Engineer: The target is a DUF4913 domain-containing protein from Curtobacterium, with this sequence: MEGFDENEPEAADATPSLAIEPVYENVYEFVDGFVRPMFRRNPKQYLWAENWFDYPEVLDRFEAMWRAWEWDRLPDQAGMTAMAAFWKDTFDPLMDVITGEDGPFWRLAADKYKSSQADVPEMFPAQRPDDE

The starting minibinder is: MSEVVERYRRELDALLDRLIAAGASEKEAHRAMVELFQRHIERYGYNYDERDDYTDLFALYYYEFLVRRQ

Computed backbone of the complex, before any changes:
């Protein structure tokens, strides 16, 4: 009789649980503080728009990623191995869609980032939503 | 594990000790760990074939920070 609700740890009550302080205040801070610094790929093979937040699908996918990350970082709730799995089960699949040639950025040139750096892929550029 | 990734592990270990001693917040610790990753790959290079080693180490030390700061 162990078929528990743990497969969906609806951490008790979402409303009272909102007392848990997020590390990133919103999806924009999450993309700038985590996604862009940590996703290093050859810009000739991956698509990126500086105004990614103007693409509704991209915004929604990053929102989902951010919420998953904020949950997975909590070892008491998600378990000690959840963050390691986040990279393989959440981060990679979503980034493959977002930056892939069949994804929402499909109209961009794959080599938009003309990097001269040999060994370290450049960080994806960004503008903030307030920068017009 | 290559010698460059092993150096990253040692740098993470030292950073963890400093973060705990300083009483760093979770936000400060995560930012510092992201910055360490960036500095490390800029200084020593980044071999994408070792990406999982980097991300596994990052996750391990971030959780260790969360456990030890309690």
């Amino acid at each position: 009789m162990e078929g528990f609700d743990e497969n969906e740890p609806e951490a008790a009550d979402a409303t009272p649980s909102l007392a848990i302080e997020p590390v990133y205040e919103n999806v924009y801070e999450f993309v700038d503080g985590f996604v862009r610094p940590m996703f290093r790929r050859n810009p000739k093979q991956y698509l990126w728009a500086e105004n990614w937040f103007d693409y509704p699908e991209v915004l929604d996918r990053f929102e989902a990623m951010w919420r998953a990350w904020e949950w997975d970082r909590l070892p008491d709730q998600a378990g000690m191995t959840a963050m390691a799995a986040f990279w393989k089960d959440t981060f990679d699949p979503l980034m493959d869609v977002i930056t892939g040639e069949d994804g929402p950025f499909w109209r961009l040139a794959a080599d938009k980032y003309k990097s001269s750096q040999a060994d370290v892929p450049e960080m994806f550029p960004a503008q903030r939503p307030d920068d017009e | 594990m290559s010698e460059v990734v092993e150096r990253y592990r040692r740098e993470l270990d030292a950073l963890l000790d400093r973060l705990i001693a300083a009483g760093a917040s979770e936000k400060e610790a995560h930012r510092a760990m992201v910055e360490l990753f960036q500095r490390h790959i800029e200084r020593y290079g980044y071999n994408y074939d070792e990406r999982d080693d980097y991300t596994d180490l990052f996750a391990l030390y971030y959780y260790e920070f969360l456990v030890r700061r309690q």

Analyst: Every structure and binding effect discussed here is predicted by computation, not measured.

Engineer: The first round puts alanine in place of the binder's Ile41, which lies against target Arg40 and Val120, and proline in place of Asp52, which grazes target Lys88. What happens?

Analyst: Predicted binding is weaker, so the starting design remains the reference. Neither new residue holds a steady contact, although binder Phe37 and Glu42 now reach target Arg40. Alanine may be too short, or proline may strain the third helix.

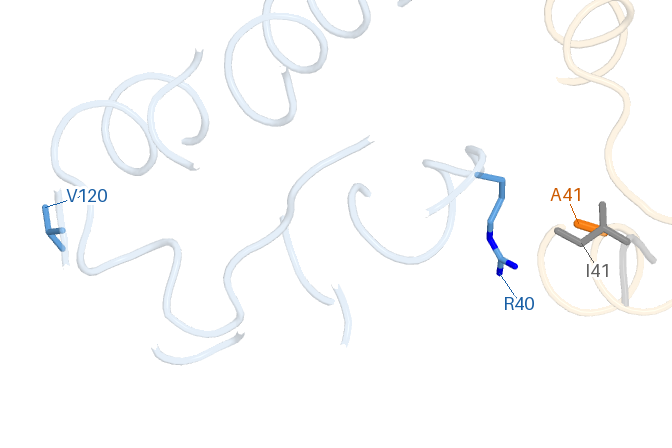
Alanine in place of binder Ile41 near target Arg40 and Val120, with the old side chain gray, the new one orange and target residues blue. The close-ups each come from a single predicted structure, whose polar contacts are dashed; the text goes by what most predictions agree on, which may be fewer bonds.

Engineer: What about phenylalanine in place of binder Tyr48, which packs against target Arg41 and hydrogen-bonds to it?

Analyst: That ranks better and becomes the reference. The ring still rests on Arg41 without the hydrogen bond, so the packing seems to be the useful part.

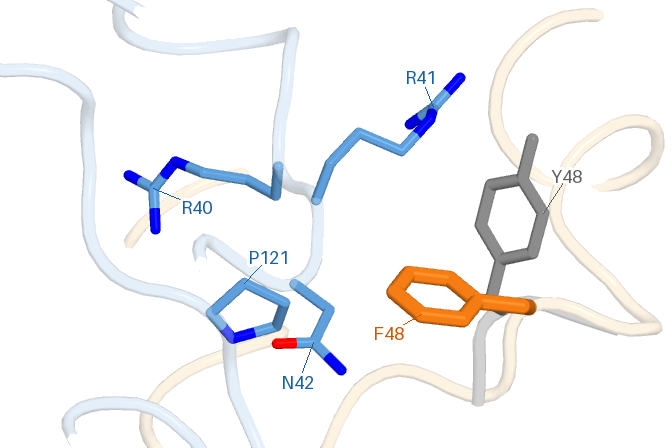
Phenylalanine in place of binder Tyr48, with target Arg40, Arg41, Asn42 and Pro121.

Engineer: And phenylalanine in place of binder Tyr63, which sits against target Pro75 and Met80?

Analyst: The calculation disfavors it. The ring keeps those neighbors and adds target Arg73, Thr81 and Met83, while binder Ile41 loses target Val120. The missing hydroxyl may matter: Tyr63 hydrogen-bonds to the target backbone in the starting model, though not in the current reference.

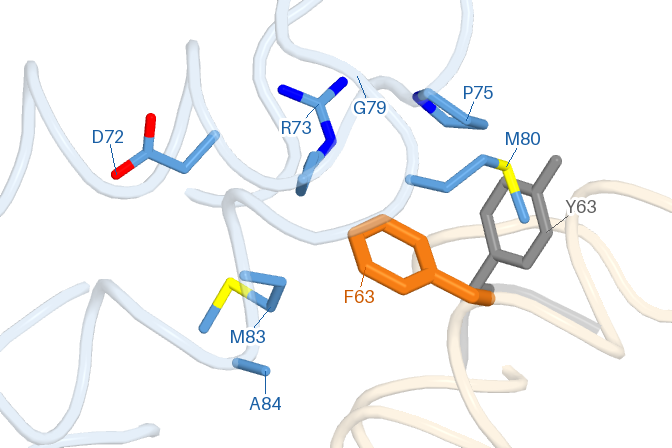
Phenylalanine in place of binder Tyr63, with target Asp72, Arg73, Pro75, Gly79, Met80, Met83 and Ala84.

Engineer: Suppose that same substitution comes with aspartate in place of binder Phe58, which touches target Met38.

Analyst: The pair ranks far worse, with no reliable bound arrangement. The substitution at 63 does less harm alone, which suggests a further cost from replacing a hydrophobic ring with a charge beside methionine.

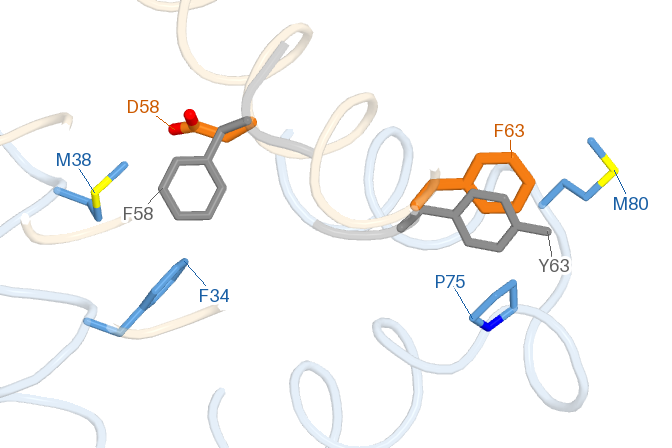
Phenylalanine in place of binder Tyr63 and aspartate in place of Phe58, with target Phe34, Met38, Pro75 and Met80.

Engineer: Next come aspartate in place of binder Gln38 and alanine in place of Arg51. The glutamine touches target Pro37 and hydrogen-bonds to Arg40. The arginine forms a salt bridge with target Asp92 and lies against the like-charged Arg41.

Analyst: Predicted binding is much weaker, and the binder cannot be placed with confidence. Both side chains get shorter and may no longer reach their partners, but their effects cannot be separated.

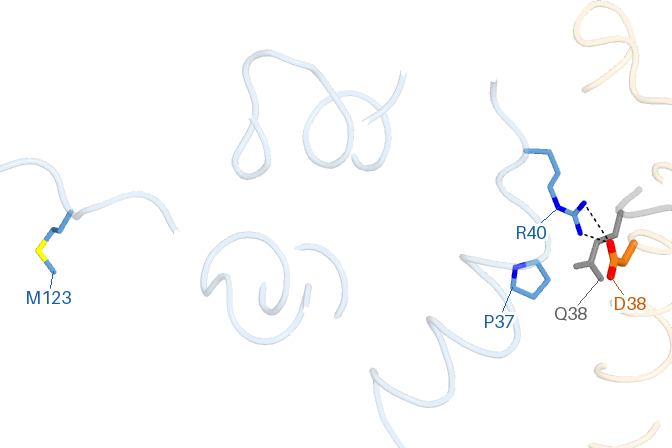
Aspartate in place of binder Gln38, with target Pro37, Arg40 and Met123.

Engineer: How does isoleucine fare in place of binder Thr55, which rests on target Trp87?

Analyst: It ranks about the same, so the reference keeps threonine. Isoleucine meets the same tryptophan, and its extra hydrophobic surface apparently adds little.

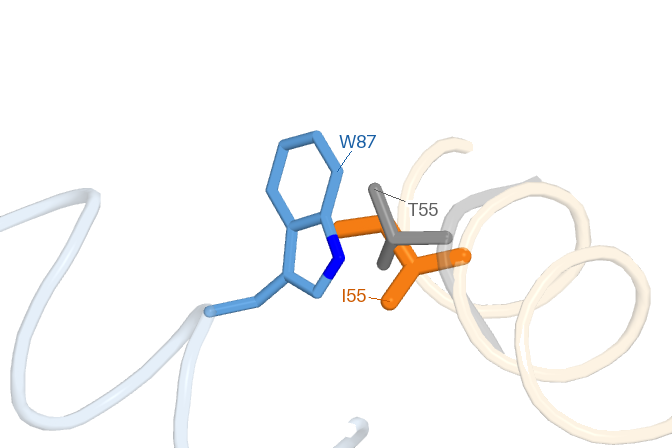
Isoleucine in place of binder Thr55, with target Trp87.

Engineer: Now take tyrosine in place of binder Arg51, giving up its salt bridge to target Asp92, and proline in place of Thr55, beside target Trp87.

Analyst: This is a far poorer predicted binder. Proline still touches Trp87, but tyrosine finds no lasting partner, and the binder's contacts with target Val120 and Ala84 disappear. Proline lacks the backbone hydrogen a helix needs and may distort it, though tyrosine could also contribute.

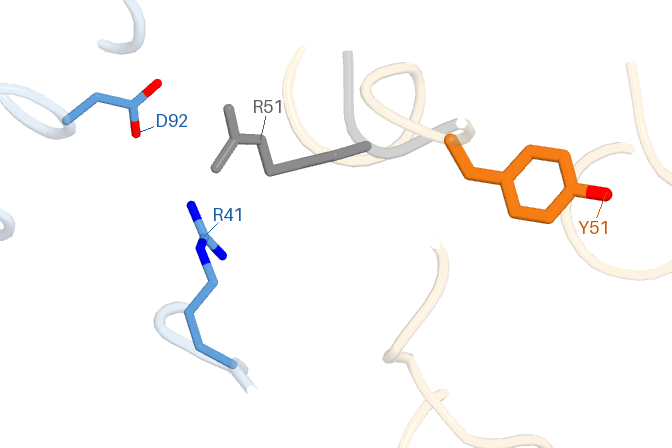
Tyrosine in place of binder Arg51, with target Arg41 and Asp92.

Engineer: What does aspartate do in place of binder His30? The histidine hydrogen-bonds to target Tyr24 and nestles among Tyr24, Phe34 and Trp69.

Analyst: It is expected to reduce affinity sharply, and no trustworthy complex emerges. That aromatic cluster probably suits a ring that can both pack and hydrogen-bond much better than a small, charged carboxylate.

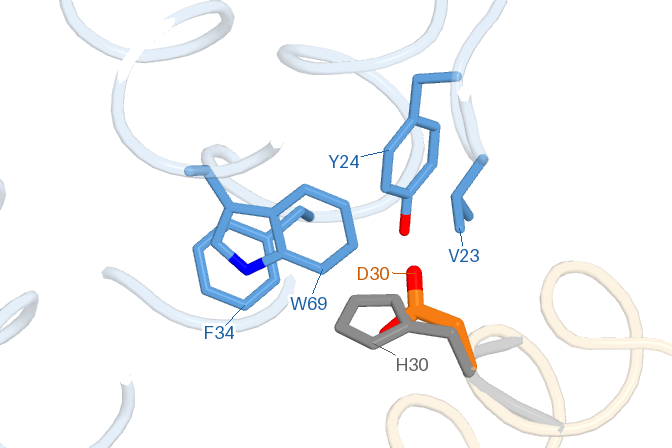
Aspartate in place of binder His30, overlaid on the reference pose, with target Val23, Tyr24, Phe34 and Trp69.

Engineer: Consider arginine in place of both Glu26 and Glu42 on the binder. Glu26 touches target Val23 and forms a salt bridge with Arg73, while Glu42 only brushes target Val120.

Analyst: The calculation strongly disfavors this and leaves the binder's position uncertain. Reversing the charge at 26 would turn attraction to Arg73 into repulsion. That is a plausible cause, although the substitution at 42 may share responsibility.

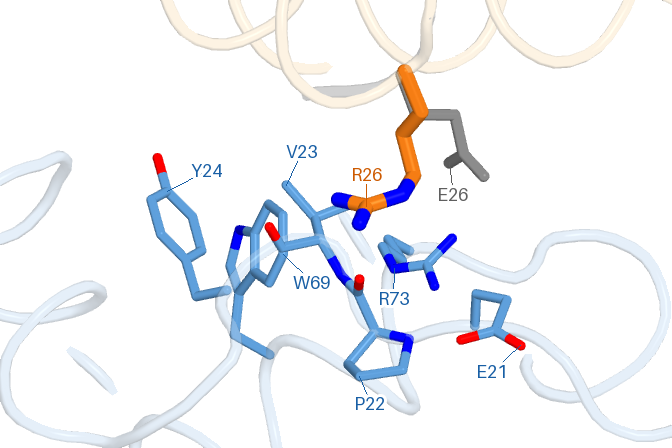
Arginine in place of binder Glu26, overlaid on the reference pose, with target Glu21, Pro22, Val23, Tyr24, Trp69 and Arg73.

Engineer: What about histidine in place of binder Gln38, the residue that contacts target Pro37 and Arg40?

Analyst: It ranks far worse. Histidine keeps a hydrogen bond to Arg40 but loses Pro37. Binder Phe37 gains target Arg40, while binder Ile41 and Ala59 lose target Val120 and Ala84. Glutamine's length and flexibility may let the helices settle in a way that a rigid ring does not.

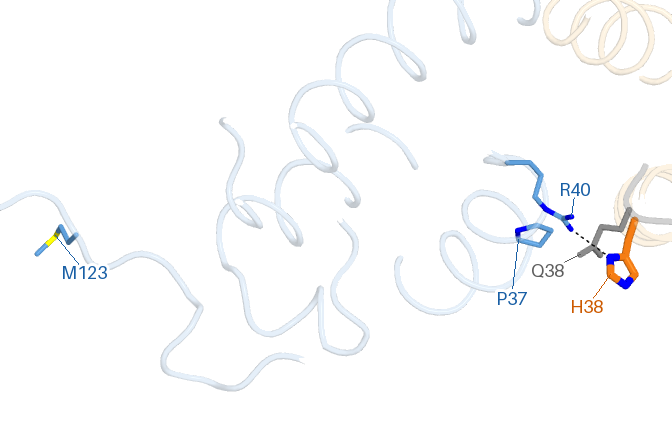
Histidine in place of binder Gln38, with target Pro37, Arg40 and Met123.

Engineer: This round has aspartate in place of binder Glu50, which has no steady target contact, and isoleucine in place of Leu66, which skims target Arg73 and Pro75.

Analyst: Predicted binding is stronger, and both substitutions enter the reference. Ile66 packs against Pro75, binder Phe58 gains target Phe34, and binder Lys27 gains target Val23. Asp50 still has no partner. A snugger fit at 66 is a reasonable guess, but neither substitution appears alone.

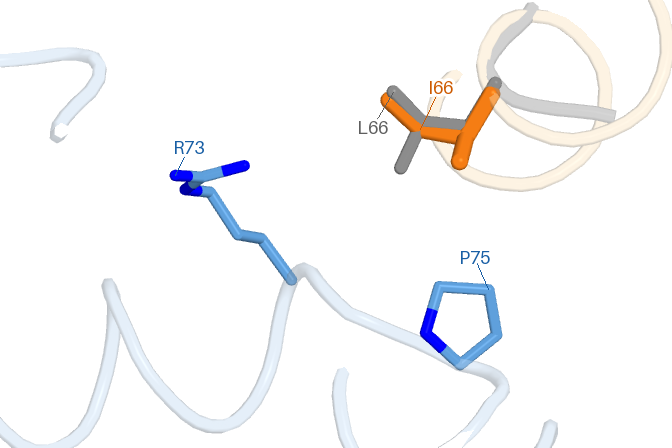
Isoleucine in place of binder Leu66, with target Arg73 and Pro75.

Engineer: Then there is tyrosine in place of binder Ile41, which touches target Arg40 and Val120, with asparagine in place of Asp56, which only just reaches target Ala84.

Analyst: Predicted affinity falls steeply. Tyrosine keeps Arg40 but loses Val120, and asparagine remains marginal. The salt bridge from binder Arg51 to target Asp92 goes, as does packing by binder Tyr46 and Phe58 on target Arg40 and Phe34, respectively. The bulky ring may shift the binder, though losing the charge at 56 could matter too.

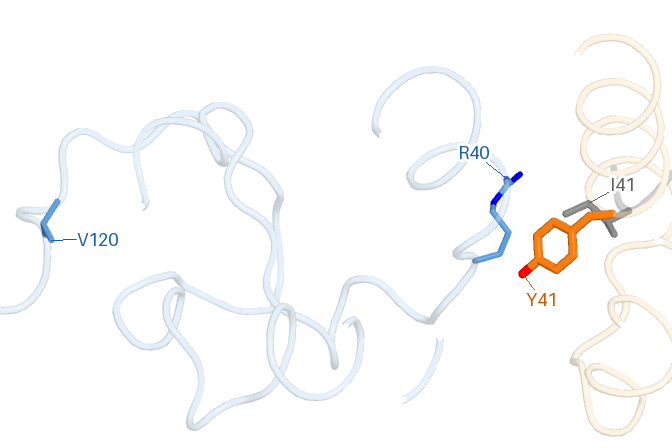
Tyrosine in place of binder Ile41, with target Arg40 and Val120.

Engineer: What happens with tryptophan in place of binder Arg51, which pairs with target Asp92 but sits near the positive Arg41?

Analyst: The calculation favors it, making it the new reference. Tryptophan packs against target Met38, Trp87 and Phe91 and hydrogen-bonds to Asp92. Binder Phe58 also gains target Trp87, and binder Asp56 forms a salt bridge with target Lys88, although binder Asp52 sits near the like-charged Asp92. The large indole probably fills a hydrophobic patch while keeping a polar link and removing the repulsion from Arg41.

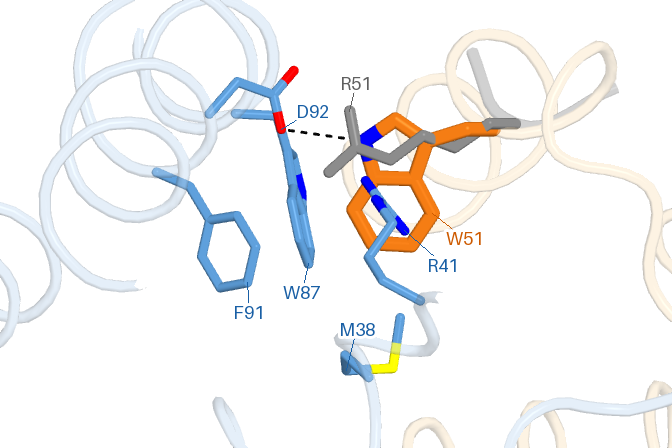
Tryptophan in place of binder Arg51, with target Met38, Arg41, Trp87, Phe91 and Asp92.

Engineer: How about histidine in place of that Trp51, together with methionine in place of binder Val34, which rests on target Pro37 and Met38?

Analyst: The result is a much poorer predicted binder. Methionine keeps those contacts and adds target Phe34. Histidine still hydrogen-bonds to target Asp92 but loses Met38, Trp87 and Phe91, while binder Phe58 loses target Phe34 and Trp87. The hydrogen bond alone seems insufficient, though methionine may also crowd its neighbors.

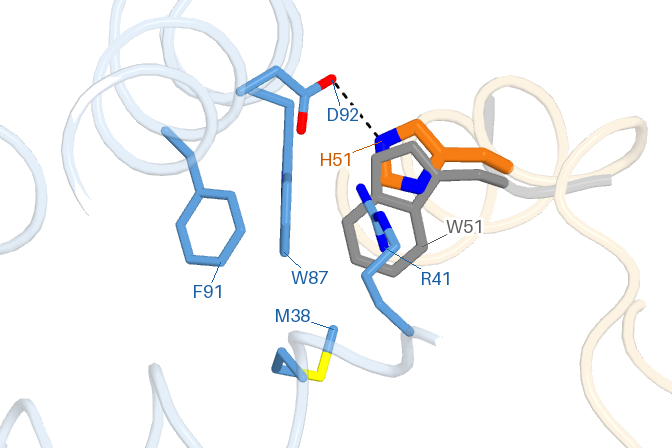
Histidine in place of binder Trp51, with target Met38, Arg41, Trp87, Phe91 and Asp92.

Engineer: Take tryptophan in place of binder Glu26, which contacts target Val23 and Arg73, and leucine in place of Tyr63. That tyrosine now packs against target Arg73, Pro75, Met80 and Met83 and hydrogen-bonds to the backbone of Asp72, Gly79 and Met83.

Analyst: The combination ranks worse. Tryptophan touches Val23 and Arg73 without a salt bridge, and leucine retains only Met80. Binder Tyr62 picks up target Arg73 and Met83, but apparently cannot make up for the losses. Either substitution could be responsible.

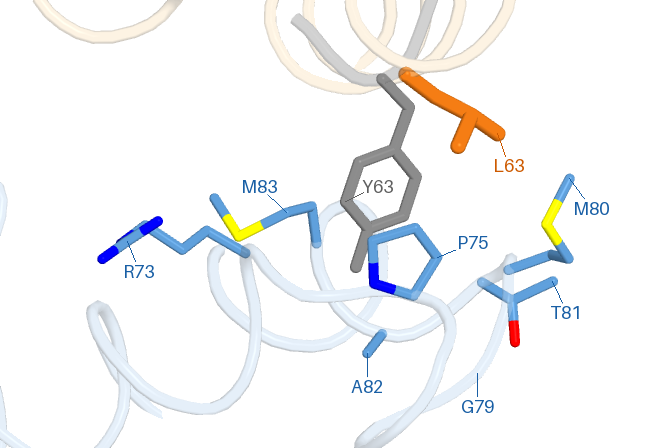
Leucine in place of binder Tyr63, with target Arg73, Pro75, Gly79, Met80, Thr81, Ala82 and Met83.

Engineer: And lysine in place of binder Ala59, which lies against target Met83 and Ala84?

Analyst: Predicted binding is far weaker, with no dependable placement of the binder. The helices probably approach too closely here to accommodate a long, charged side chain.

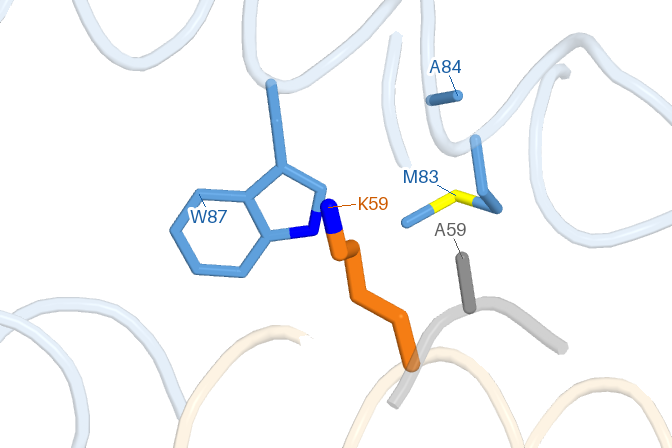
Lysine in place of binder Ala59, with target Met83, Ala84 and Trp87.

Engineer: Which design is best overall?

Analyst: The one carrying Phe48, Asp50, Trp51 and Ile66. It ranks far better than the start and has a confidently predicted interface. Its sequence is: MSEVVERYRRELDALLDRLIAAGASEKEAHRAMVELFQRHIERYGYNFDDWDDYTDLFALYYYEFIVRRQ

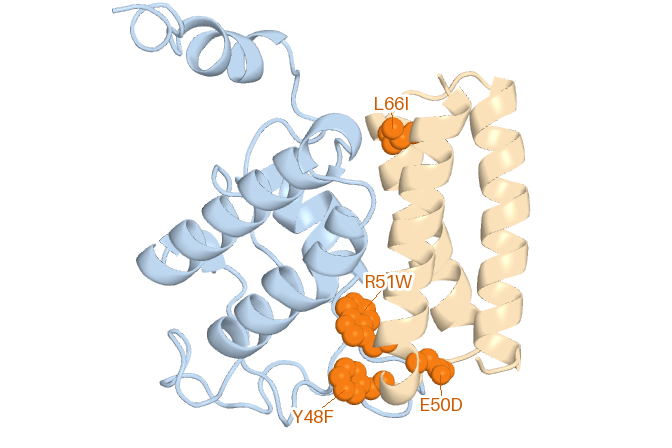
The final complex, with the target pale blue, the binder pale orange and the side chains that differ from the start as orange spheres.

Engineer: What does this target want from a binder?

Analyst: The predictions favor hydrophobic packing by the binder's second and third helices, with well-placed polar groups. Single substitutions give the clearest support: histidine at 30 for the target's aromatic cluster, glutamine at 38 by target Pro37, phenylalanine at 48 against target Arg41, and tryptophan at 51 spanning target Met38, Trp87, Phe91 and Asp92. They also favor small alanine at 59 and tyrosine at 63, whose hydroxyl can reach the target backbone. Position 55 accepts threonine or isoleucine.

Paired substitutions point less firmly to glutamate at 26 opposite target Arg73, isoleucine at 41 and 66, and phenylalanine at 58. The calculations argue against putting charges into the packed sites at 30, 58 and 59, and probably against proline within the third helix or a positive charge facing target Arg73.